# Designing a minibinder for a DUF59 protein

The target is a DUF59 domain-containing protein from Actinomadura sp. KC216.

Target sequence: MTRESVLETLRDCYDPEIPVNVVDLGLVHDVRVTAGRVRVLMTLTSRFCPMAEHMANEVRERLVALDGVAGAEVELVWDPPWTPARMTDAGRRELGMK

Starting binder sequence: GEEEEEEEEEEEKLKRVLKLMKKTAKHYSKFAKKHKNSEEGKSKKKAGEIINKALRRMKKNPKKYKKYAKQLKKKMKGNPHFQGFLRILRYALQ

Here is the predicted structure of the unmutated complex.
Amino acid sequence: MTRESVLETLRDCYDPEIPVNVVDLGLVHDVRVTAGRVRVLMTLTSRFCPMAEHMANEVRERLVALDGVAGAEVELVWDPPWTPARMTDAGRRELGMK
Amino acid sequence: GEEEEEEEEEEEKLKRVLKLMKKTAKHYSKFAKKHKNSEEGKSKKKAGEIINKALRRMKKNPKKYKKYAKQLKKKMKGNPHFQGFLRILRYALQ
Repeated sequence: MTRESVLETLRDCYDPEIPVNVVDLGLVHDVRVTAGRVRVLMTLTSRFCPMAEHMANEVRERLVALDGVAGAEVELVWDPPWTPARMTDAGRRELGMK
Repeated sequence: GEEEEEEEEEEEKLKRVLKLMKKTAKHYSKFAKKHKNSEEGKSKKKAGEIINKALRRMKKNPKKYKKYAKQLKKKMKGNPHFQGFLRILRYALQ
């Protein structure tokens, strides 16, 4: 299992408020793969999002479903706060932005 | 001239705002159908209806789209389910 495979899986995970995947929305801070264990450090678009645990659980479940994954952890952090400037070019194009 | 450039810039802003709101309303409708008995699903259904009403107003009177966007923001302000969307909408209006 590679870091790139994890990122491709994360591109299938969509934010519940904004119709853009979590990678292109700029929510993923770090991905570590060690001995079949995956750790994802990420944030959300709002600190008080009531969907926070749902998102973390969905991401974790998709990761543990991958071949060669012995375990997955998703850690949500709120510093620094997310801003729209963190979107990738692909995320901006998806929303029709510059 | 300068007046034509300003109108083109406003027209492009309107297009961005409309695309964002249309995609968001569709996204919320999908979520609401998938989770129809949850508080999150019910919340998304109501928000989608509010967004669609604002979309209809913007299509009817496009020159007032900023006014309708402000009204939409006021209706959704303080609801923790939509603070990310409101941040993106503010960004799109700049």

All structures and binding effects described here come from computation, not from experiment.

## Variant 1

Three binder residues change: His27 to Lys, His81 to Ile and Arg87 to Leu. On the target, His27 hydrogen-bonds to the Asp15 backbone and touches Pro19, His81 lies against Pro50, and Arg87 bonds to the Thr45 backbone and touches Trp82.

Predicted binding is much weaker than for the starting design, which remains the baseline. The variant cannot be placed reliably on the target, so its contacts offer no explanation.

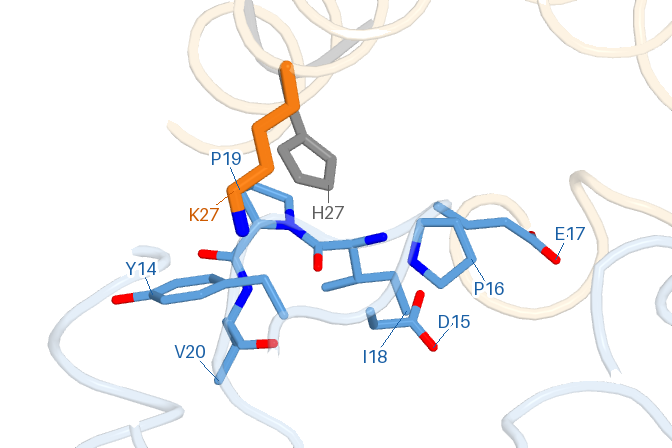
His27 to Lys, overlaid on the earlier pose near target Asp15 and Pro19, with the old side chain gray, the new one orange and target residues blue. Each close-up shows one of several predicted models, with close polar atoms joined by dashes; the description keeps to bonds found in a majority of the models.

## Variant 2

The mutations are Glu40 to Gln and Arg87 to Asn. Glu40, in the binder's second helix, touches target Met51, while Arg87 reaches target Thr45 and Trp82 from the fourth helix.

This pair weakens predicted binding and is dropped. Gln40 keeps its contact, but Asn87 meets only target Pro84. The shorter side chain's loss of reach may contribute.

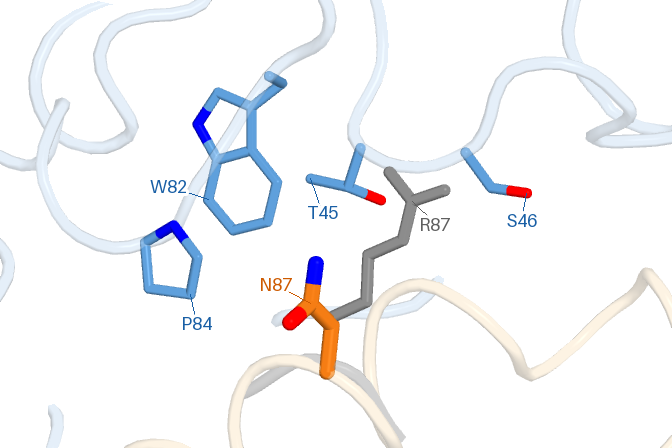
Arg87 to Asn, with target Thr45, Trp82 and Pro84.

## Variant 3

Pro80 to Phe alters a binder loop residue resting on target Pro50. Ile88 to Phe enlarges one that sits in a hydrophobic patch formed by target Ile18, Trp82, Pro84, Met87 and Leu95.

The baseline stays, as predicted binding is far weaker. Phe80 only grazes target Glu17. Phe88 retains the patch, but binder Phe85 and Arg87 lose their hydrogen bonds to the target, suggesting that added bulk displaces the fourth helix.

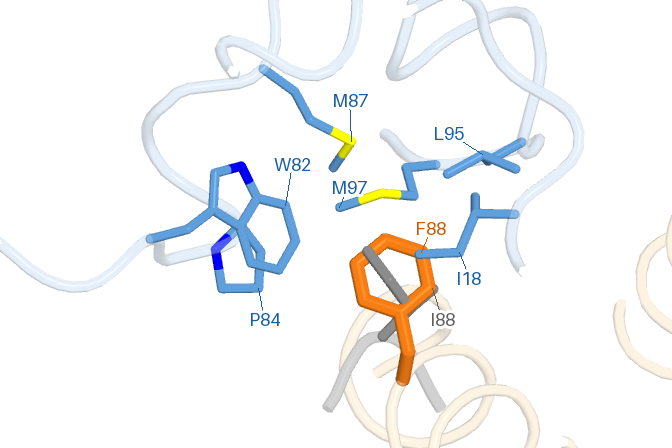
Ile88 to Phe, among target Ile18, Trp82, Pro84, Met87 and Leu95.

## Variant 4

His35 to Phe changes a loop residue that just brushes target His54. Ile88 to Val shortens the side chain in the hydrophobic patch.

Predicted binding is stronger, and this variant becomes the baseline. Phe35 now rests against target His54, and Val88 contacts target Ile18 and Trp82. The loop may gain useful nonpolar contact, or valine may let the helix sit more comfortably; the effects cannot be separated.

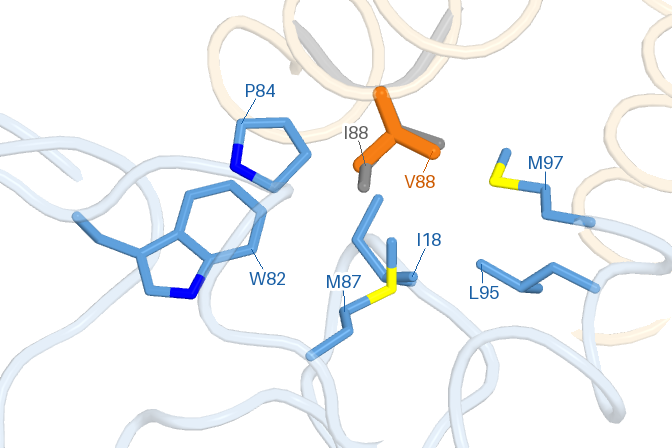
Ile88 to Val, with target Ile18, Trp82 and their neighbors.

## Variant 5

This variant combines Leu20 to Phe, His81 to Glu and Gly84 to Pro. Leu20 touches target Leu95, His81 touches target Pro50, and the Gly84 backbone hydrogen-bonds to target Glu17.

Together they strengthen predicted binding, and all three are carried forward. Phe20 spans target Ile18, Leu95 and Met97, while binder Pro84 fits against target Glu17, Ile18, Thr45 and Ser46. Proline has no amide hydrogen to donate, and the backbone bonds from binder residues 83 to 85 to target Glu17 disappear. Glu81 keeps its contact but brings a like charge near that glutamate. The broader packing probably outweighs these costs.

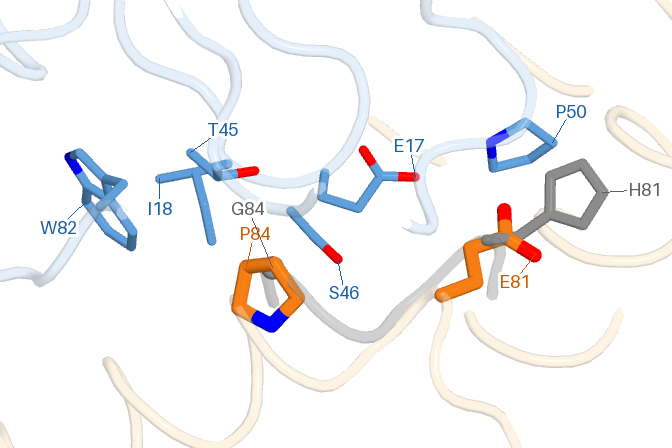
Gly84 to Pro and His81 to Glu, with target Glu17, Ile18, Thr45, Ser46 and Pro50.

## Variant 6

Two aromatic residues change, Phe20 to His and Phe31 to Tyr. The first covers target Ile18, Leu95 and Met97, and the second touches target Met51.

Predicted binding becomes much weaker, so neither is kept. Tyr31 adds contact with target Pro16, but His20 retains only a glancing touch on target Leu95. A smaller, more polar ring likely suits this greasy surface poorly.

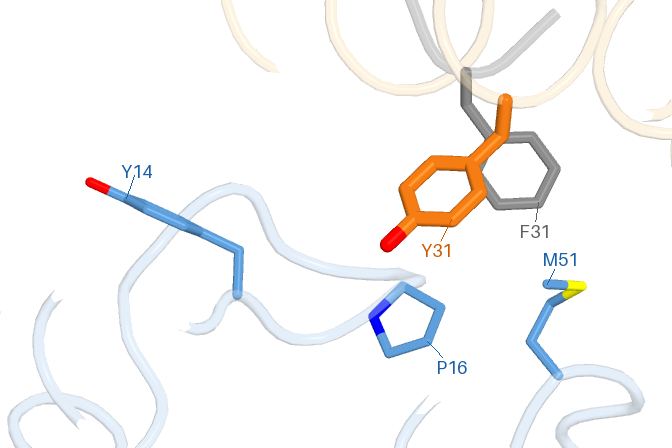
Phe31 to Tyr, beside target Tyr14, Pro16 and Met51.

## Variant 7

The mutations are Phe20 to Trp, Lys44 to Ala and Gln83 to Arg. Phe20 fills its hydrophobic site, Lys44 forms a salt bridge with target Glu17, and Gln83 has no persistent target contact.

The result is far weaker predicted binding, and the baseline holds. No dependable pose emerges, so crowding by tryptophan and removal of the salt bridge are only possible causes.

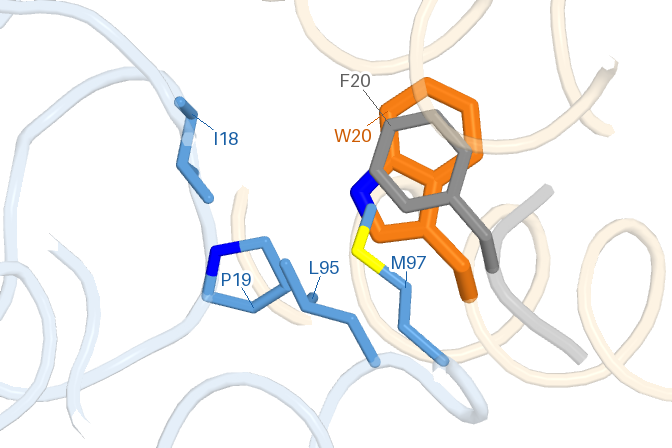
Phe20 to Trp, near target Ile18, Leu95 and Met97.

## Variant 8

Arg16 to Leu and Lys19 to Gly both face the target's C-terminal end. There, Arg16 touches Gly96 and Met97 and lies near the like-charged Lys98. Binder Lys19 touches target Leu95 and Gly96 and bonds to the target's Arg93 backbone.

Binding is predicted to be weaker, and both are set aside. Leu16 keeps only target Met97, and Gly19 scarcely reaches target Leu95. Glycine removes packing surface and tends to destabilize helices, which may outweigh any relief of charge repulsion.

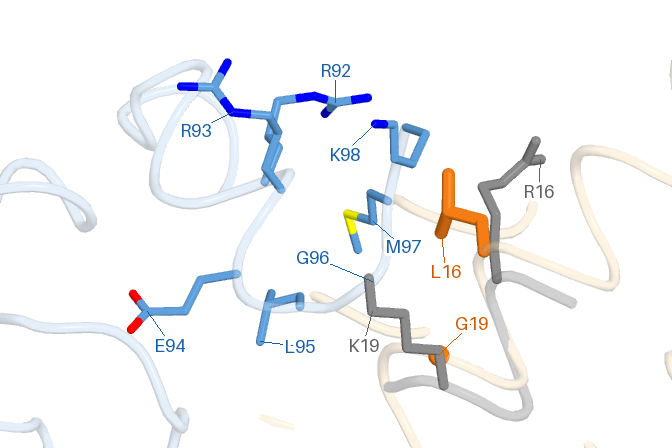
Arg16 to Leu and Lys19 to Gly, along target Arg93 to Lys98.

## Variant 9

His27 to Lys is combined with Phe35 to His and Glu81 to Ile. On the target, His27 bonds to the Asp15 and Pro16 backbones and touches Pro19, Phe35 contacts Met51 and His54, and Glu81 contacts Pro50.

Predicted binding is much weaker, leaving the baseline in place. As in variant 1, the pose is too uncertain to interpret. Both contain Lys27 and Ile81, which casts suspicion on the pair without singling out either.

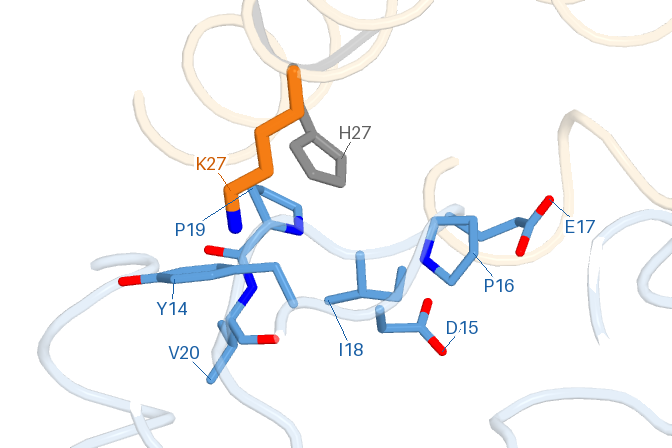
His27 to Lys, overlaid on the baseline pose beside target Asp15, Pro16 and Pro19.

## Variant 10

Lys19 to Gln and Arg87 to Gln remove two positive charges. In the baseline, these residues hydrogen-bond to the backbones of target Arg93 and Trp82, respectively.

Predicted binding is essentially unchanged, and the baseline is retained. Both bonds vanish, yet Gln19 still touches target Leu95 and Gly96, and Gln87 still touches target Pro84. Packing seems to matter more here than charge or hydrogen bonding.

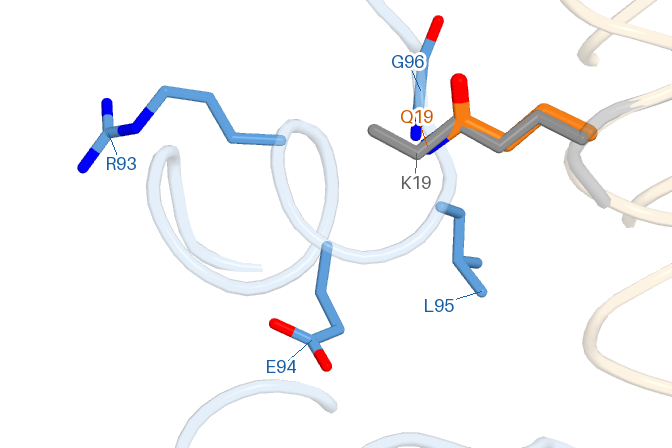
Lys19 to Gln, with target Arg93, Leu95 and Gly96.

## Variant 11

Tyr28 to Leu and Lys44 to Leu replace two partners of target Glu17. Tyr28 lies against it and bonds to its backbone, while Lys44 pairs with its charge.

The variant is rejected for weaker predicted binding. Leu28 only skims target Pro16 and Glu17, and Leu44 makes no lasting contact. Leucine can supply neither polar interaction, which probably leaves the glutamate poorly accommodated.

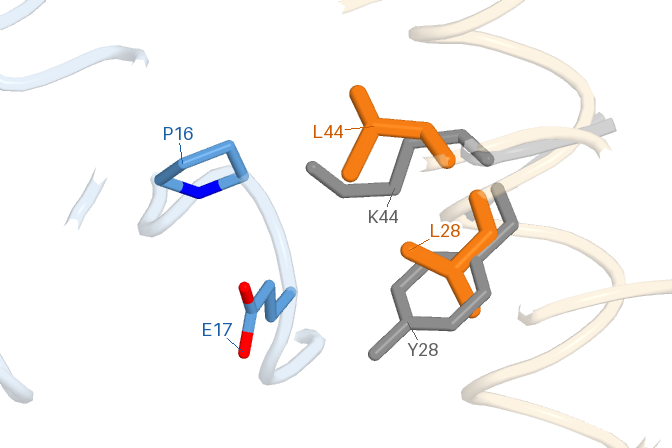
Tyr28 to Leu and Lys44 to Leu, near target Pro16 and Glu17.

## Variant 12

The first helix receives Lys19 to Gly, Lys23 to Ile and Tyr28 to Gln. Lys19 contacts target Arg93, Leu95 and Gly96, and Tyr28 holds target Glu17. Lys23 touches target Pro19 and Leu95 and forms a salt bridge with target Glu94.

Much weaker predicted binding rules this combination out. Gly19 and Gln28 lose steady contact, and Ile23 keeps target Pro19 and Leu95 but gives up the salt bridge. The losses along this helix probably add up.

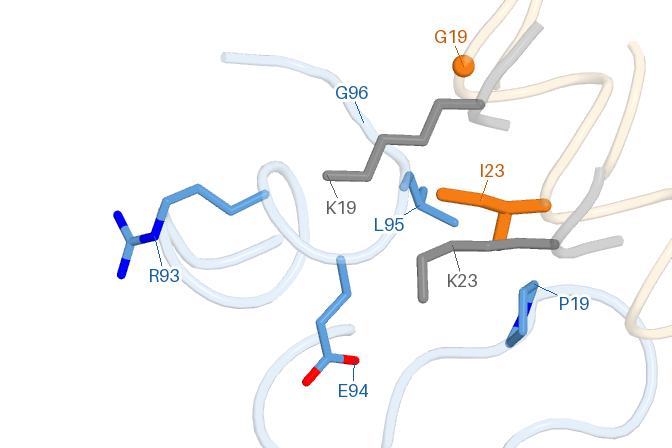
Lys23 to Ile and Lys19 to Gly, with target Pro19, Glu94 and Leu95.

## Variant 13

Arg16 to Gln changes the residue beside target Gly96 and Met97. His27 to Leu replaces the ring that bonds to the target backbone at Asp15 and Pro16.

Predicted binding is far weaker, and the baseline stands. Gln16 preserves its packing, whereas Leu27 lies against target Glu17, Ile18 and Pro19 without hydrogen bonds. The altered fit at position 27 is the more visible change, though it is not isolated.

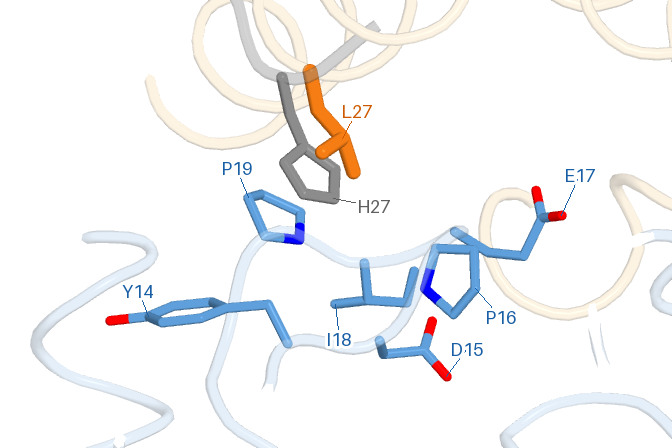
His27 to Leu, beside the target loop from Tyr14 to Pro19.

## Variant 14

Two loop residues change, Phe35 to His and Glu81 to Leu. Phe35 contacts target Met51 and His54, while Glu81 touches target Pro50 near the like-charged Glu17.

These mutations give weaker predicted binding and are discarded. Leu81 keeps its contact and removes the repulsion, but His35 hardly reaches target Met51. Together with variant 4, this suggests that phenylalanine is useful at position 35.

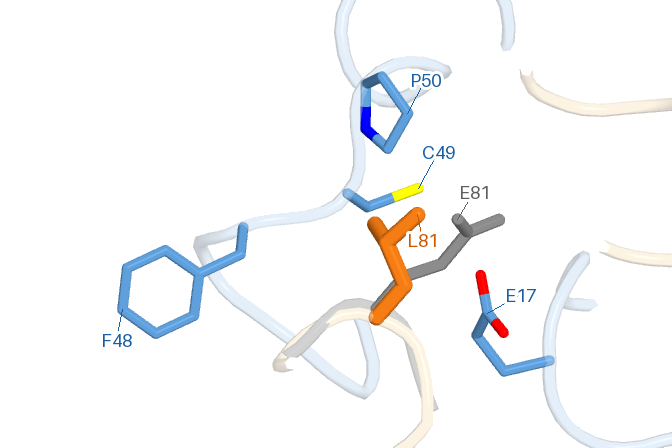
Glu81 to Leu, with target Glu17, Phe48 and Pro50.

## Variant 15

Lys19 to Ile and Arg87 to Leu revisit the residues bonded to the backbones of target Arg93 and Trp82.

Predicted binding is stronger, making this the new baseline. Both bonds are lost, but Ile19 lies against target Leu95 and Gly96, and Leu87 against target Pro84. Binder Lys23 gains a bond to the target's Glu94 backbone, and binder Lys44 now also packs against target Glu17. Since glutamines at both mutated positions made little difference, hydrophobic character probably helps at one or both. Leu87 also appeared in variant 1, showing how a combination can obscure an acceptable mutation.

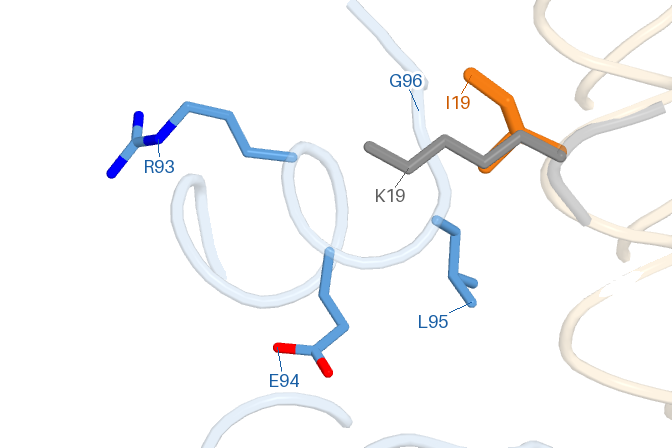
Lys19 to Ile, with target Arg93, Leu95 and Gly96.

## Variant 16

The mutations are Arg57 to Lys and Val88 to Ile. Arg57 has no regular target contact, and Val88 now touches target Ile18, Trp82, Pro84 and Met97.

Predicted binding weakens, so the baseline is unchanged. Lys57 likewise makes no steady contact. Ile88 adds target Leu95, but binder Phe20 loses target Ile18 and Met97. The larger side chain may compete with Phe20 for the same surface.

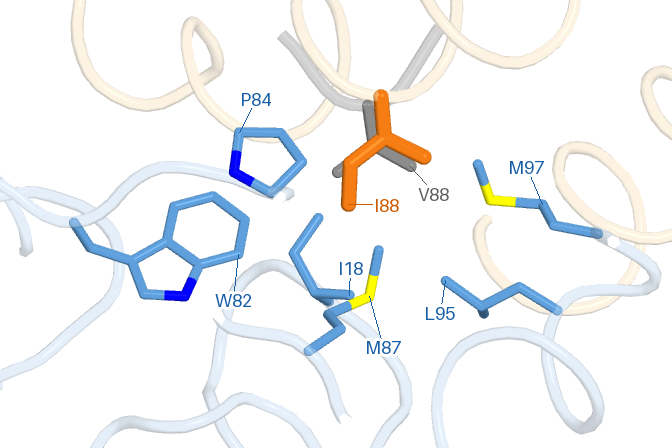
Val88 to Ile, among target Ile18, Trp82, Pro84, Leu95 and Met97.

## Variant 17

His27 to Phe is paired with Glu40 to Pro. His27 bonds to the target backbone at Asp15 and Pro16, and Glu40 touches target Pro50 and Met51.

Predicted binding stays about the same, and neither mutation is adopted. Pro40 keeps both contacts, and Phe27 rests on target Pro16 and Pro19 without hydrogen bonds. Given the variants with lysine and leucine, a flat ring may matter more at position 27 than the bonds do.

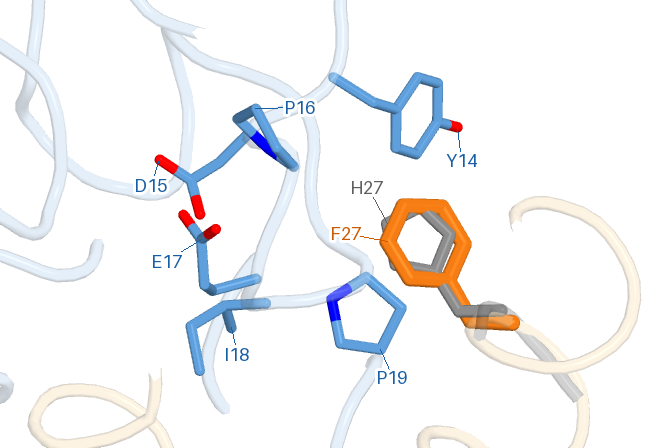
His27 to Phe, with target Asp15, Pro16 and Pro19.

## Variant 18

Glu9 to Asp shortens a residue with no stable target contact. Lys44 to Gln neutralizes the salt-bridge partner of target Glu17.

With weaker predicted binding, this variant is not retained. Asp9 stays out of contact, and Gln44 bonds to the target's Pro16 backbone instead. That neutral bond apparently does not replace the charge pair.

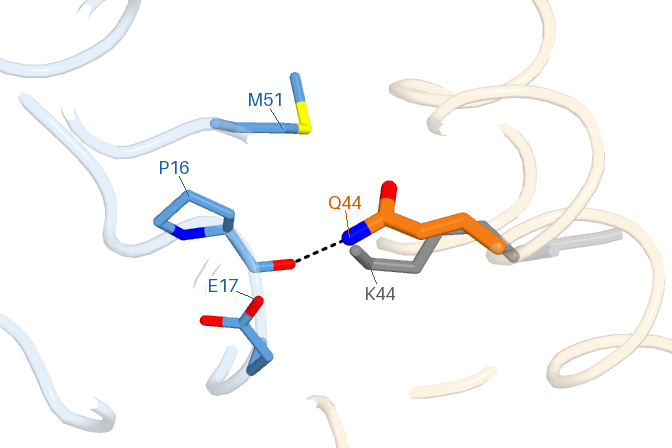
Lys44 to Gln, near target Pro16, Glu17 and Met51.

## Variant 19

Glu40 to Pro is combined with Val88 to Ile. Glu40 touches target Pro50 and Met51, and Val88 occupies the hydrophobic patch.

Predicted binding is much weaker, and both are dropped. Pro40 loses target Met51, Ile88 trades target Met97 for Leu95, and binder Lys44 no longer packs against target Glu17. Proline was tolerated in variant 17, so it may be less acceptable when position 88 is also enlarged.

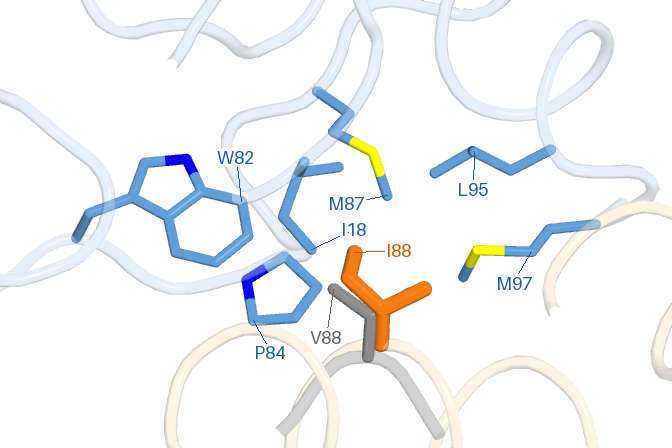
Val88 to Ile, with target Ile18, Trp82, Leu95 and Met97.

## The final design

The best design is variant 15, which has a confidently modelled interface and much stronger predicted binding than the start. It carries Lys19 to Ile, Leu20 to Phe, His35 to Phe, His81 to Glu, Gly84 to Pro, Arg87 to Leu and Ile88 to Val.

Final binder sequence: GEEEEEEEEEEEKLKRVLIFMKKTAKHYSKFAKKFKNSEEGKSKKKAGEIINKALRRMKKNPKKYKKYAKQLKKKMKGNPEFQPFLLVLRYALQ

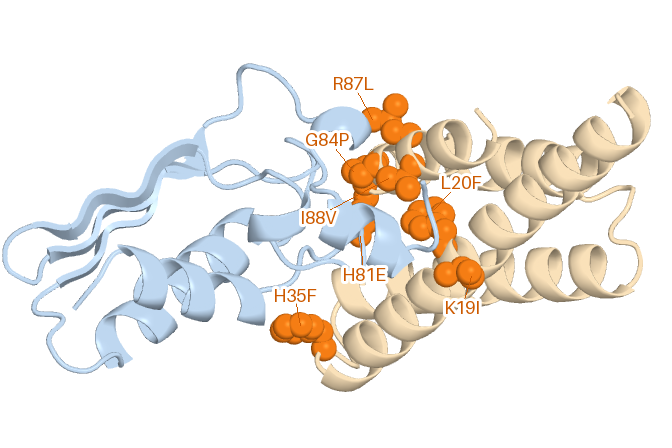
The final complex, with the target pale blue, the binder pale orange and side chains that differ from the start as orange spheres.

## What this target wants

Every variant combines mutations, so individual preferences are inferences. The predictions favor closely fitted hydrophobic side chains over target Ile18, Trp82, Pro84, Leu95 and Met97: Phe at binder position 20 and the small Val at 88, flanked by Ile19 and Leu87. They also favor binder Pro84 against target Thr45 and Ser46, and binder Phe35 against target Met51 and His54.

Around the target loop from Asp15 to Pro19, the predictions favor a flat ring, His or Phe, at binder position 27, with Tyr28 and a positive Lys44 holding target Glu17. Binder Lys23 supplies contacts with target Glu94 and Leu95.

The changes to avoid, as they accompany weaker predicted binding, are glycine at binder position 19, His or Trp at 20, Lys or Leu at 27, loss of Tyr28, His at 35, a neutral residue at 44, and Ile or Phe in place of Val88.